# A two-helix minibinder against an HSF-type DNA-binding domain

An arginine projects from a helix at one end of this site, within reach of both binder helices. Beyond it, exposed aromatic side chains lead toward a loop near the target's N-terminus. The target is an HSF-type DNA-binding domain-containing protein from Brassicaceae, and the binder has 67 residues. All structures and binding effects described here were predicted by computer, and none was measured.

Target sequence: MNRRFPDRFRSRLDIDFSLYPKSHYVFHRRIYKLVDDPSTDSIISWSKSNNSFVIWNQDELVRRKMLWIFCCNSLTEFISKLKFNGFEEIKESDGQWEFGNKKFVRGKPELLAEMQYYNVMRMCFAKPKPSQAVTAEAEVKDGLQSLRI

Starting binder: MKTREEKIEDKIAKKMSKALEKIKKKIDKQLKKGTITAEEAKEEVKKLSYKHIVEEDKELDKLLDLD

Co-folded model of the target and the binder:
Amino acid sequence: MNRRFPDRFRSRLDIDFSLYPKSHYVFHRRIYKLVDDPSTDSIISWSKSNNSFVIWNQDELVRRKMLWIFCCNSLTEFISKLKFNGFEEIKESDGQWEFGNKKFVRGKPELLAEMQYYNVMRMCFAKPKPSQAVTAEAEVKDGLQSLRI
Amino acid sequence: MKTREEKIEDKIAKKMSKALEKIKKKIDKQLKKGTITAEEAKEEVKKLSYKHIVEEDKELDKLLDLD
């Protein structure tokens, strides 16, 4: 049997750990420390649920340069990093923002390693490229006989 | 200027990243040799990665507590 080796065409796993920036391995710990600091509770603190936090004063958060440790230049960039790292936006009202995750729990910092693990796995498993899917869909949508798939 | 805590955190983050790459390389070699299936390789990377992330987080706690 002289076939090429189609059953061995995957000689490596479809995982790319380079998709997860190194600086993000400590993101959850740094958020936890920021939120858990009582000296800044008027700006950012735990919610009553203990598995979320609230940004009470976004202007002061930026003015006091509390986002610099996250390499963020703006509140918009910080929010994007929160979502990238598995935080869900729970509520936005009256200039107050609430974010949470079931593994981000006041008094249980040991759960942060699990949150980090799931975020790394979610981000690093390969997904179909959106441009490839769009291109294939566009070719199909043309629908003309000369351009039909 | 980074604090001592930030320097320790950065070192652990670098160590974590390198360790996960080494785990993947090890399992990719086993997959190429055919000693494990693709499904076994995926589960083994997940298992080893989970263990390593949890262990490195505990190590970070120890390093910061010793200060």

That arginine is target R29. Each round applied a pair of edits to the binder's working design, the best version so far, and compared the result with it.

## The N-terminal loop and the aromatic surface

Round 1 tried K24Q+A41I. Binder K24 lay against target I15 and F17, and binder A41 against target L13. Computed binding went down sharply, and the variant could not be placed with confidence. Glutamine may have covered less surface than lysine, or isoleucine may have crowded the loop, but no reliable contacts were available to check either idea.

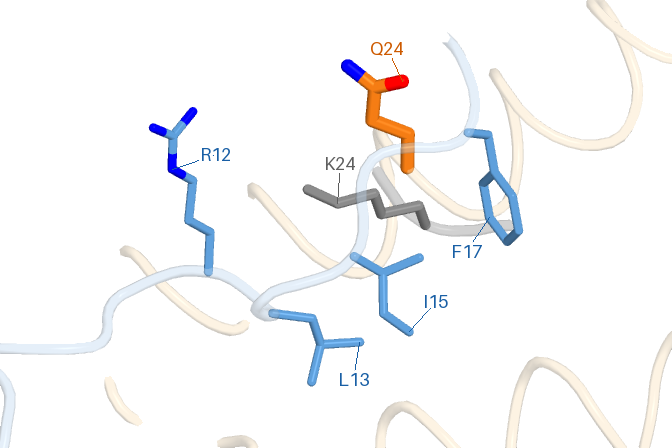
K24Q overlaid on the working design's pose near target R12, L13, I15 and F17, with the old side chain gray, the new one orange and target residues blue. Throughout, dashed lines are the polar contacts of just the one model drawn; the discussion ignores those that don't recur across predictions.

In round 2, A13Q+K46H replaced an alanine that grazed target K22, Y25 and V26, and a lysine that touched target F125 and made a backbone hydrogen bond with target Y117. The predicted effect was strongly negative. Glutamine settled against target S23, Y25 and V26, while histidine bonded to target Y117 and met M121 and F125. These contacts looked reasonable and did not explain the loss.

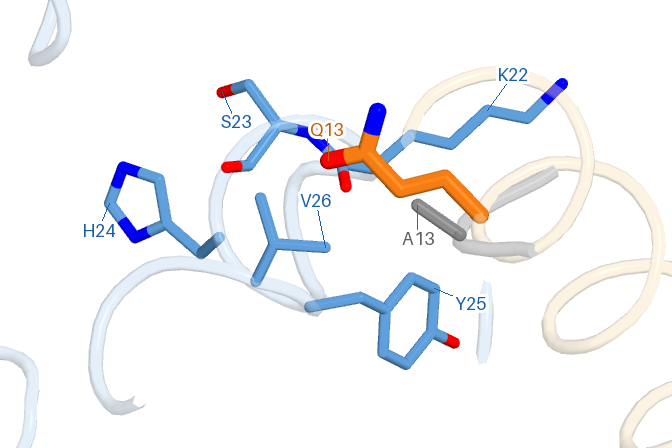
A13Q beside target K22, S23, Y25 and V26.

Round 3 brought K24I+D28W. Binder K24 rested on target I15 and F17, while binder D28 touched target R12 and hydrogen-bonded to the backbone of L13. Predicted affinity decreased steeply, and no dependable pose emerged. Tryptophan cannot accept a hydrogen bond as aspartate does, so the loop may have lost an anchor, although the lysine's removal could also have been responsible.

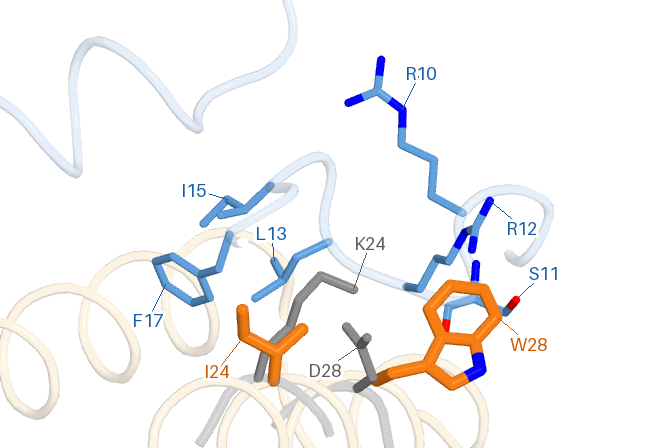
D28W and K24I overlaid on the working design's pose, near target R12, L13, I15 and F17.

## Around the ends of the site

E6V+E9G, in round 4, altered two glutamates. Binder E6 touched target I69, and binder E9 lay on target V26 and R29 while forming a salt bridge with R30. The variant was predicted to bind more weakly. Valine found no steady partner, and glycine only brushed target V26. Lost packing was a plausible cause, as was glycine's tendency to loosen a helix.

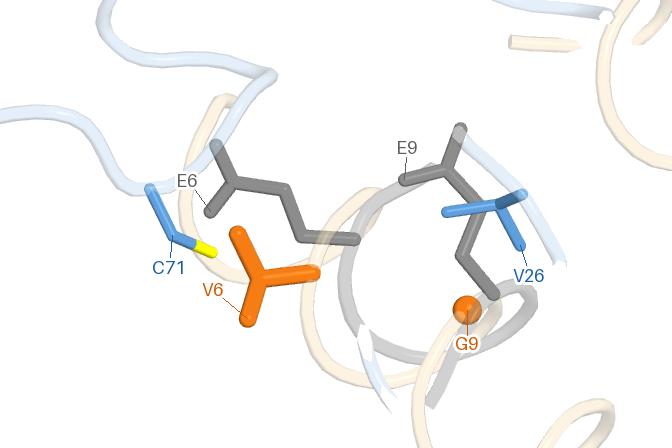
E9G and E6V near target V26 and C71, with the old binder overlaid on the new pose.

Round 5 tested E21Y+K42Y. Binder E21 sat near the like-charged target D16, and binder K42 touched target F125. Computed binding went down by a wide margin. The tyrosine at 21 met target F17 and S18, the one at 42 met target L13, I15 and F125, and each bonded to target backbone. The binder also shifted, suggesting that the rings were accommodated at the expense of the overall fit.

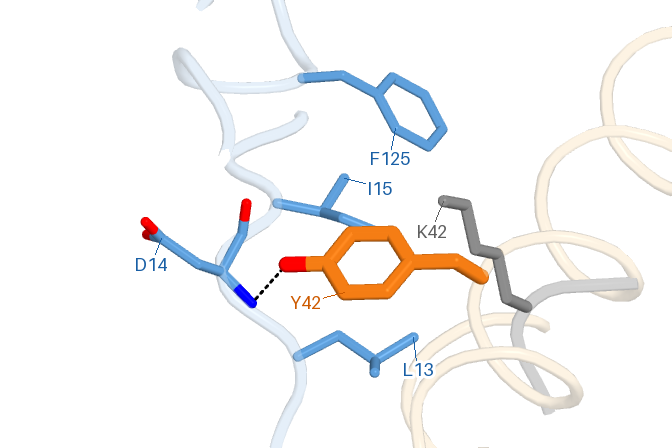
K42Y among target L13, D14, I15 and F125.

For round 6 the edits were A38R+V45S. Binder A38 just reached target L13, whereas binder V45 nestled against target L13, I15 and F17. The predicted effect was negative and large, with the binder's placement left uncertain. Serine would offer little to that hydrophobic cluster, and arginine might have been repelled by target R10 and R12.

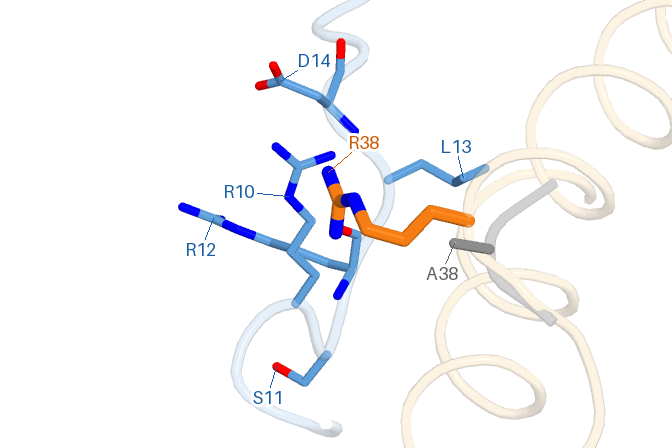
A38R overlaid on the working design's pose, beside target R10, R12 and L13.

## The helix bearing target Y117

Round 7 combined Y50R+L64W. Binder Y50 leaned on target E114 and Y117, and binder L64 was at the fringe of target R29. This variant was predicted to bind much more weakly. The arginine formed a salt bridge with target E114 and still touched Y117, while tryptophan reached target K33. An exposed ion pair may have been a poor substitute for tyrosine's packing, though the tryptophan's share was unknown.

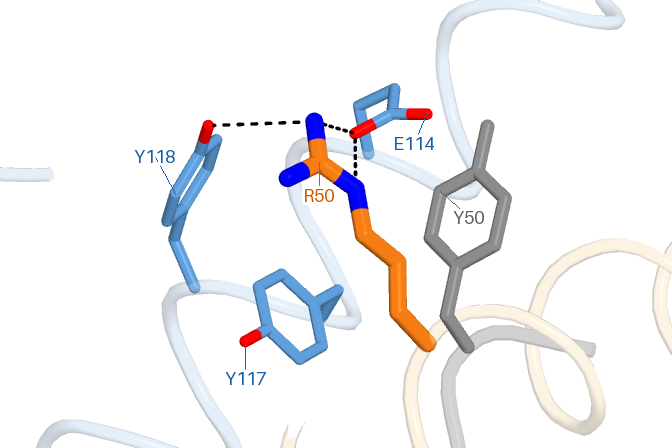
Y50R facing target E114, Y117 and Y118.

Round 8 made S49L+Y50F. Binder S49 skimmed target F17, Y117 and M121, next to binder Y50 on target E114 and Y117. Predicted affinity decreased greatly. Leucine pressed against target Y117, V120 and M121, and phenylalanine against A113, E114 and Y117, but binder K42 and K46 both let go of target F125. Leucine's bulk may have displaced the helix, or tyrosine's hydroxyl, absent in both replacements at 50, may have mattered.

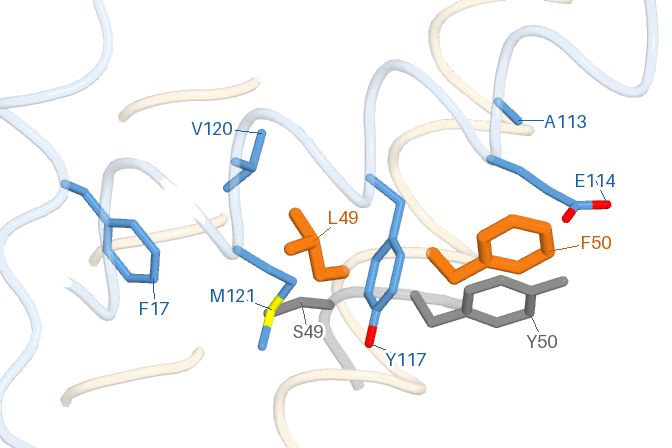
Y50F and S49L near target F17, A113, E114, Y117, V120 and M121.

## Target Y25, R29 and F125

In round 9 came M16I+D61M. Binder M16 rested on target Y25, and binder D61 formed a salt bridge with target R29. Computed binding went up, and both edits entered the working design. Isoleucine kept the contact with target Y25, while methionine lay against target R29 and P109. Arginine has a nonpolar stem, so covering it and a proline may have repaid the lost ion pair, especially with binder D57 available to balance the charge. Neither edit was tested alone.

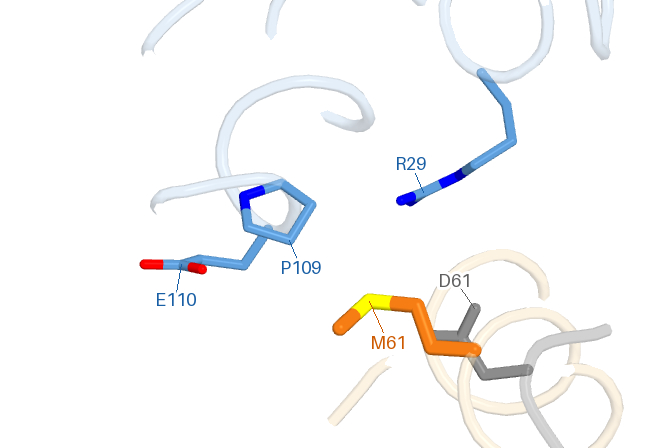
D61M beside target R29, P109 and E110.

Round 10 paired S17Y+K46M. Binder S17 sat against target K22 and Y25, and binder K46 against target F125. A large negative effect was predicted. Tyrosine touched target F17 and K22 but not Y25, and binder V45 lost target F17. Methionine kept target F125 and made a backbone hydrogen bond with Y117. The ring may have been too large for serine's place, and the lysine's charge may also have been missed.

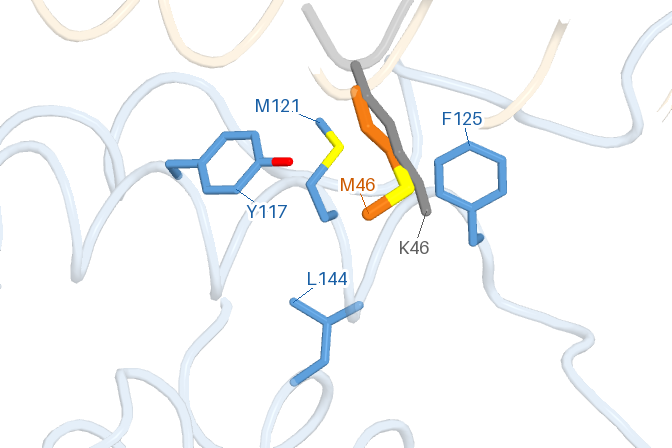
K46M near target Y117, M121 and F125.

I16V+K46E followed in round 11, at positions touching target Y25 and F125, respectively. Computed binding went down heavily. Valine still reached target Y25, but binder S17 and L20 no longer did. Glutamate made a backbone hydrogen bond with target Y117 and lost F125. Shortening both side chains probably thinned the packing on the two rings.

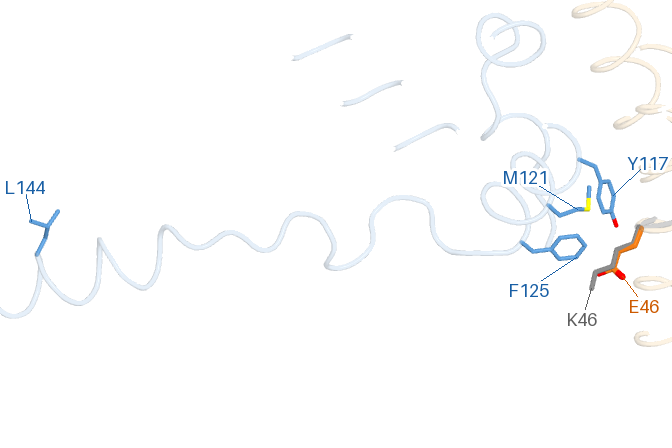
K46E near target Y117, M121 and F125.

Round 12 examined S17Y+K18D. Binder S17 contacted target K22 and Y25, while binder K18 had no consistent partner on the target. Predicted affinity decreased. Tyrosine spread across target F17, S18, K22 and Y25, aspartate stayed out of the interface, and binder E9 lost a salt bridge with target K33. Both variants with this tyrosine had lost ground, hinting that a small residue suited position 17.

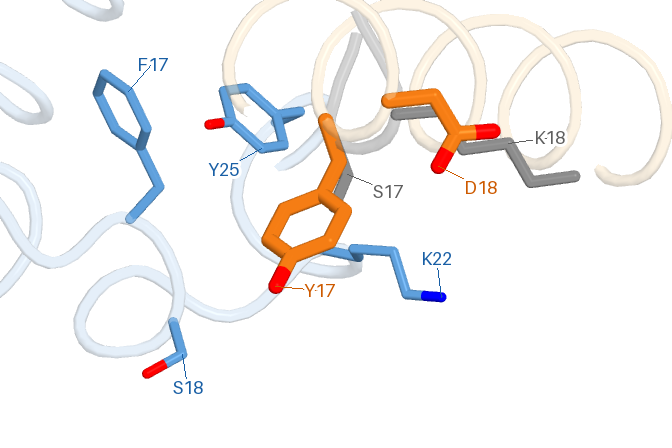
S17Y and K18D with target F17, S18, K22 and Y25.

## The basic patch and target F17

Round 13 introduced E21I+L60Y. Binder E21 was by then in only light contact with target F17 and S18, and binder L60 lay on target R29. The variant was predicted to bind more weakly. Isoleucine merely grazed target F17, and tyrosine stayed on R29, while binder E6 lost target I69. The larger ring found no new partner, but the contacts gave no clear cause.

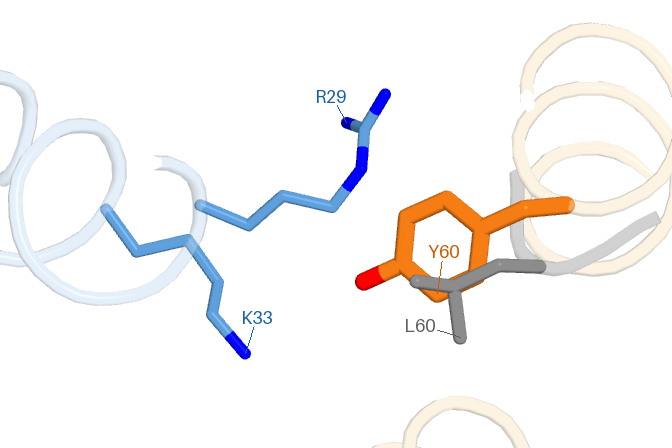
L60Y next to target R29 and K33.

Round 14 used E9L+E21I. Binder E9 touched target V26 and formed salt bridges with R30 and K33, and binder E21 skirted target F17 and S18. Predicted affinity increased, and the pair was carried forward. Leucine covered target V26, R29 and R30, and isoleucine rested on F17 and S18. Binder K24 also gained hydrogen bonds to the backbone of target L13 and I15.

Nonpolar packing again seemed to repay lost salt bridges, with binder E5 and D10 still pairing with target K33 and R30. Since E21I also appeared in round 13, the partner edit evidently mattered, but the contribution of E21I itself remained open.

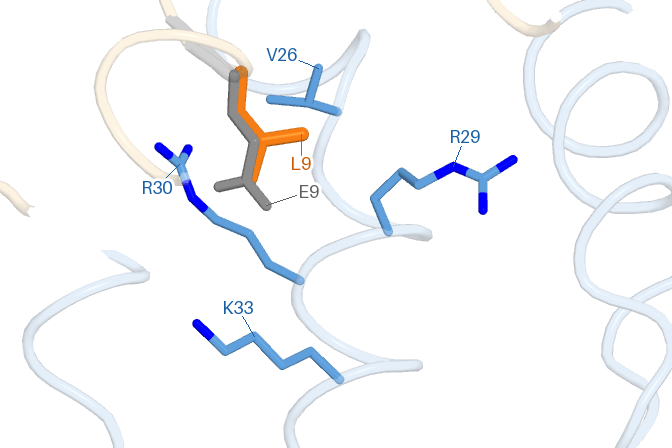
E9L against target V26, R29, R30 and K33.

## Between target R29 and Y117

In round 15, E6Q+D57Y changed the glutamate on target I69 and the aspartate that touched target A113 and formed a salt bridge with R29. The predicted effect was negative. Glutamine only brushed target K22, while tyrosine lodged among target Y25, L112, A113 and Q116. The binder shifted, separating its L9 from target V26 and R29 and its E5 from target K33. Fitting the ring may have pulled the first helix out of position.

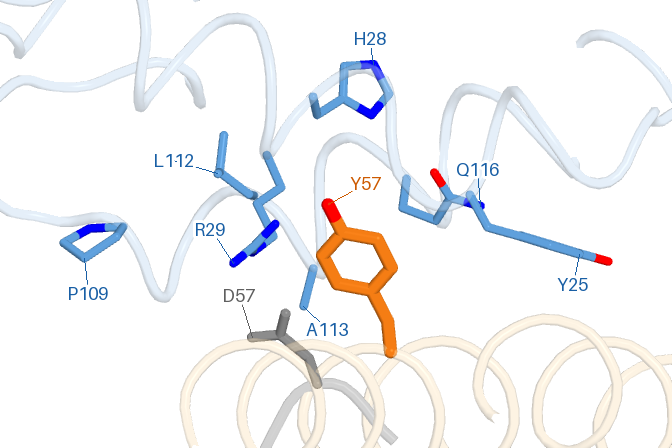
D57Y among target Y25, R29, L112, A113 and Q116.

Round 16 applied L9M+D57Y. Binder L9 spanned target V26, R29 and R30, and binder D57 paired with target R29. Computed binding went down a long way. Methionine retained only target V26. Tyrosine occupied the same niche as before and bonded to the backbone of target Y25. The pose moved again, breaking the salt bridges to target R30 and K33, so the tyrosine was a likely source of the displacement.

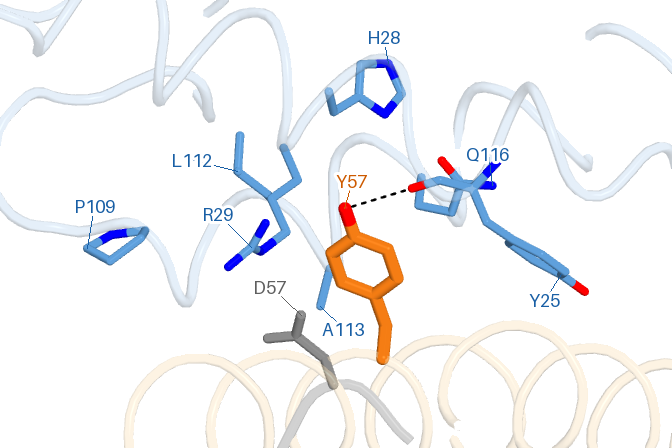
D57Y near target Y25, H28, R29, A113 and Q116.

K46M+L60M made up round 17. Binder K46 lay on target M121 and F125 with a backbone hydrogen bond to Y117, and binder L60 lay on target R29. The variant was predicted to bind far more weakly. Methionine at 46 touched target Y117, M121, C124 and F125 without that bond, and methionine at 60 kept R29. Binder V45 lost target F125, and binder Y50 lost its hydrogen bond to target E114, suggesting a subtly poorer fit along the second helix.

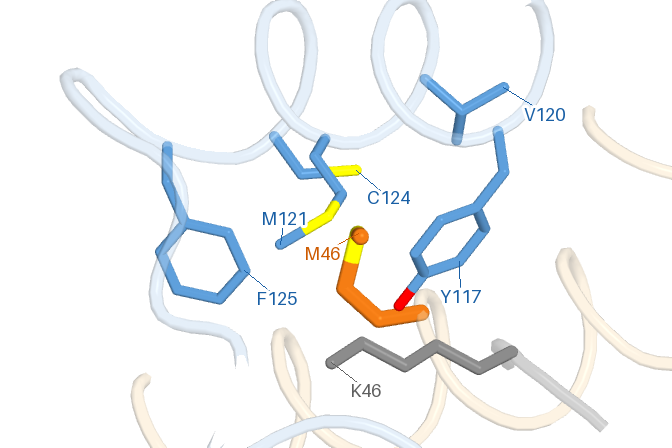
K46M beside target Y117, M121, C124 and F125.

Round 18 swapped isomers with I16L+I21L. Binder I16 sat on target Y25, and binder I21 on target F17 and S18. Predicted affinity decreased sharply. Leucine at 16 kept target Y25, but leucine at 21 scarcely reached F17. The binder shifted and lost its E5 and D10 salt bridges to target K33 and R30. Isoleucine branches closer to the backbone than leucine, and that shape apparently mattered at one or both positions.

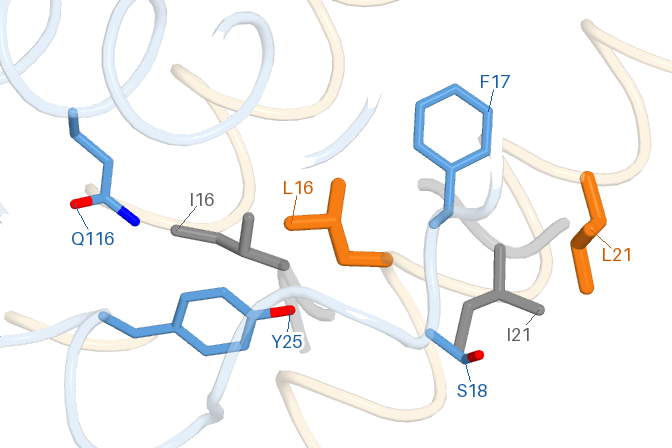
I21L and I16L near target F17, S18, Y25 and Q116.

Round 19 joined K46M+D57Y, replacing the lysine at target Y117, M121 and F125 and the aspartate at target R29 and A113. Computed binding went down. Methionine preserved the lysine's contacts, while tyrosine again met target Y25, L112, A113 and Q116. As in every D57Y variant, the pose shifted and binder L9 left target R29, which pointed to aspartate helping to hold the binder in place.

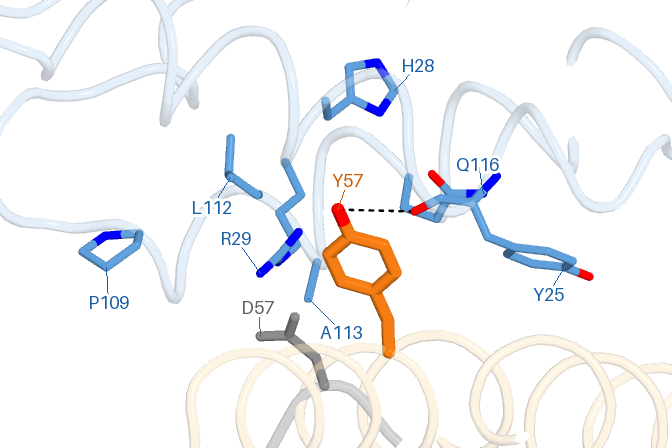
D57Y with target Y25, R29, P109, L112, A113 and Q116.

## The whole interface

The best design was the one from round 14, carrying E9L+M16I+E21I+D61M. It was predicted to bind much more tightly than the starting binder, and its modelled interface was confident.

Final binder: MKTREEKILDKIAKKISKALIKIKKKIDKQLKKGTITAEEAKEEVKKLSYKHIVEEDKELMKLLDLD

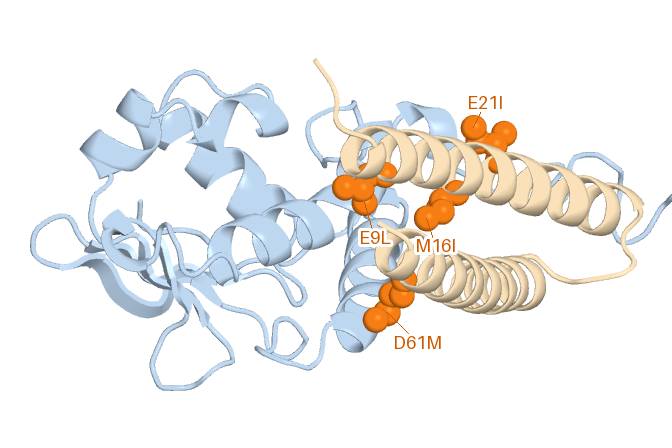
The final complex, with the target pale blue, the binder pale orange and side chains that differ from the start as orange spheres.

Because edits came in pairs, preferences at single positions remain inferences. Around target R29, the predictions favored a mix of packing and charge: binder L9 and L60 on the arginine, binder M61 on neighboring target P109 and E110, and acidic binder E5, D10 and D57 paired with target K33, R30 and R29.

Along target F17 and Y25, they favored aliphatic binder I16, L20 and I21, with small residues at 13 and 17. The target's N-terminal loop was best served by binder K24 and D28 bonding to its backbone, with compact A38, A41 and V45 nearby. On the surface from target E114 to F125, the favored set was binder K42, K46, S49, Y50 and I53, and every variant that replaced K46 had lower predicted affinity.

The predictions argued against new aromatic bulk at binder positions 17, 28, 42, 57 and 60, against glycine at 9 or serine at 45, and against treating similar hydrophobic side chains as interchangeable. They favored modest nonpolar additions that left the binder's pose intact.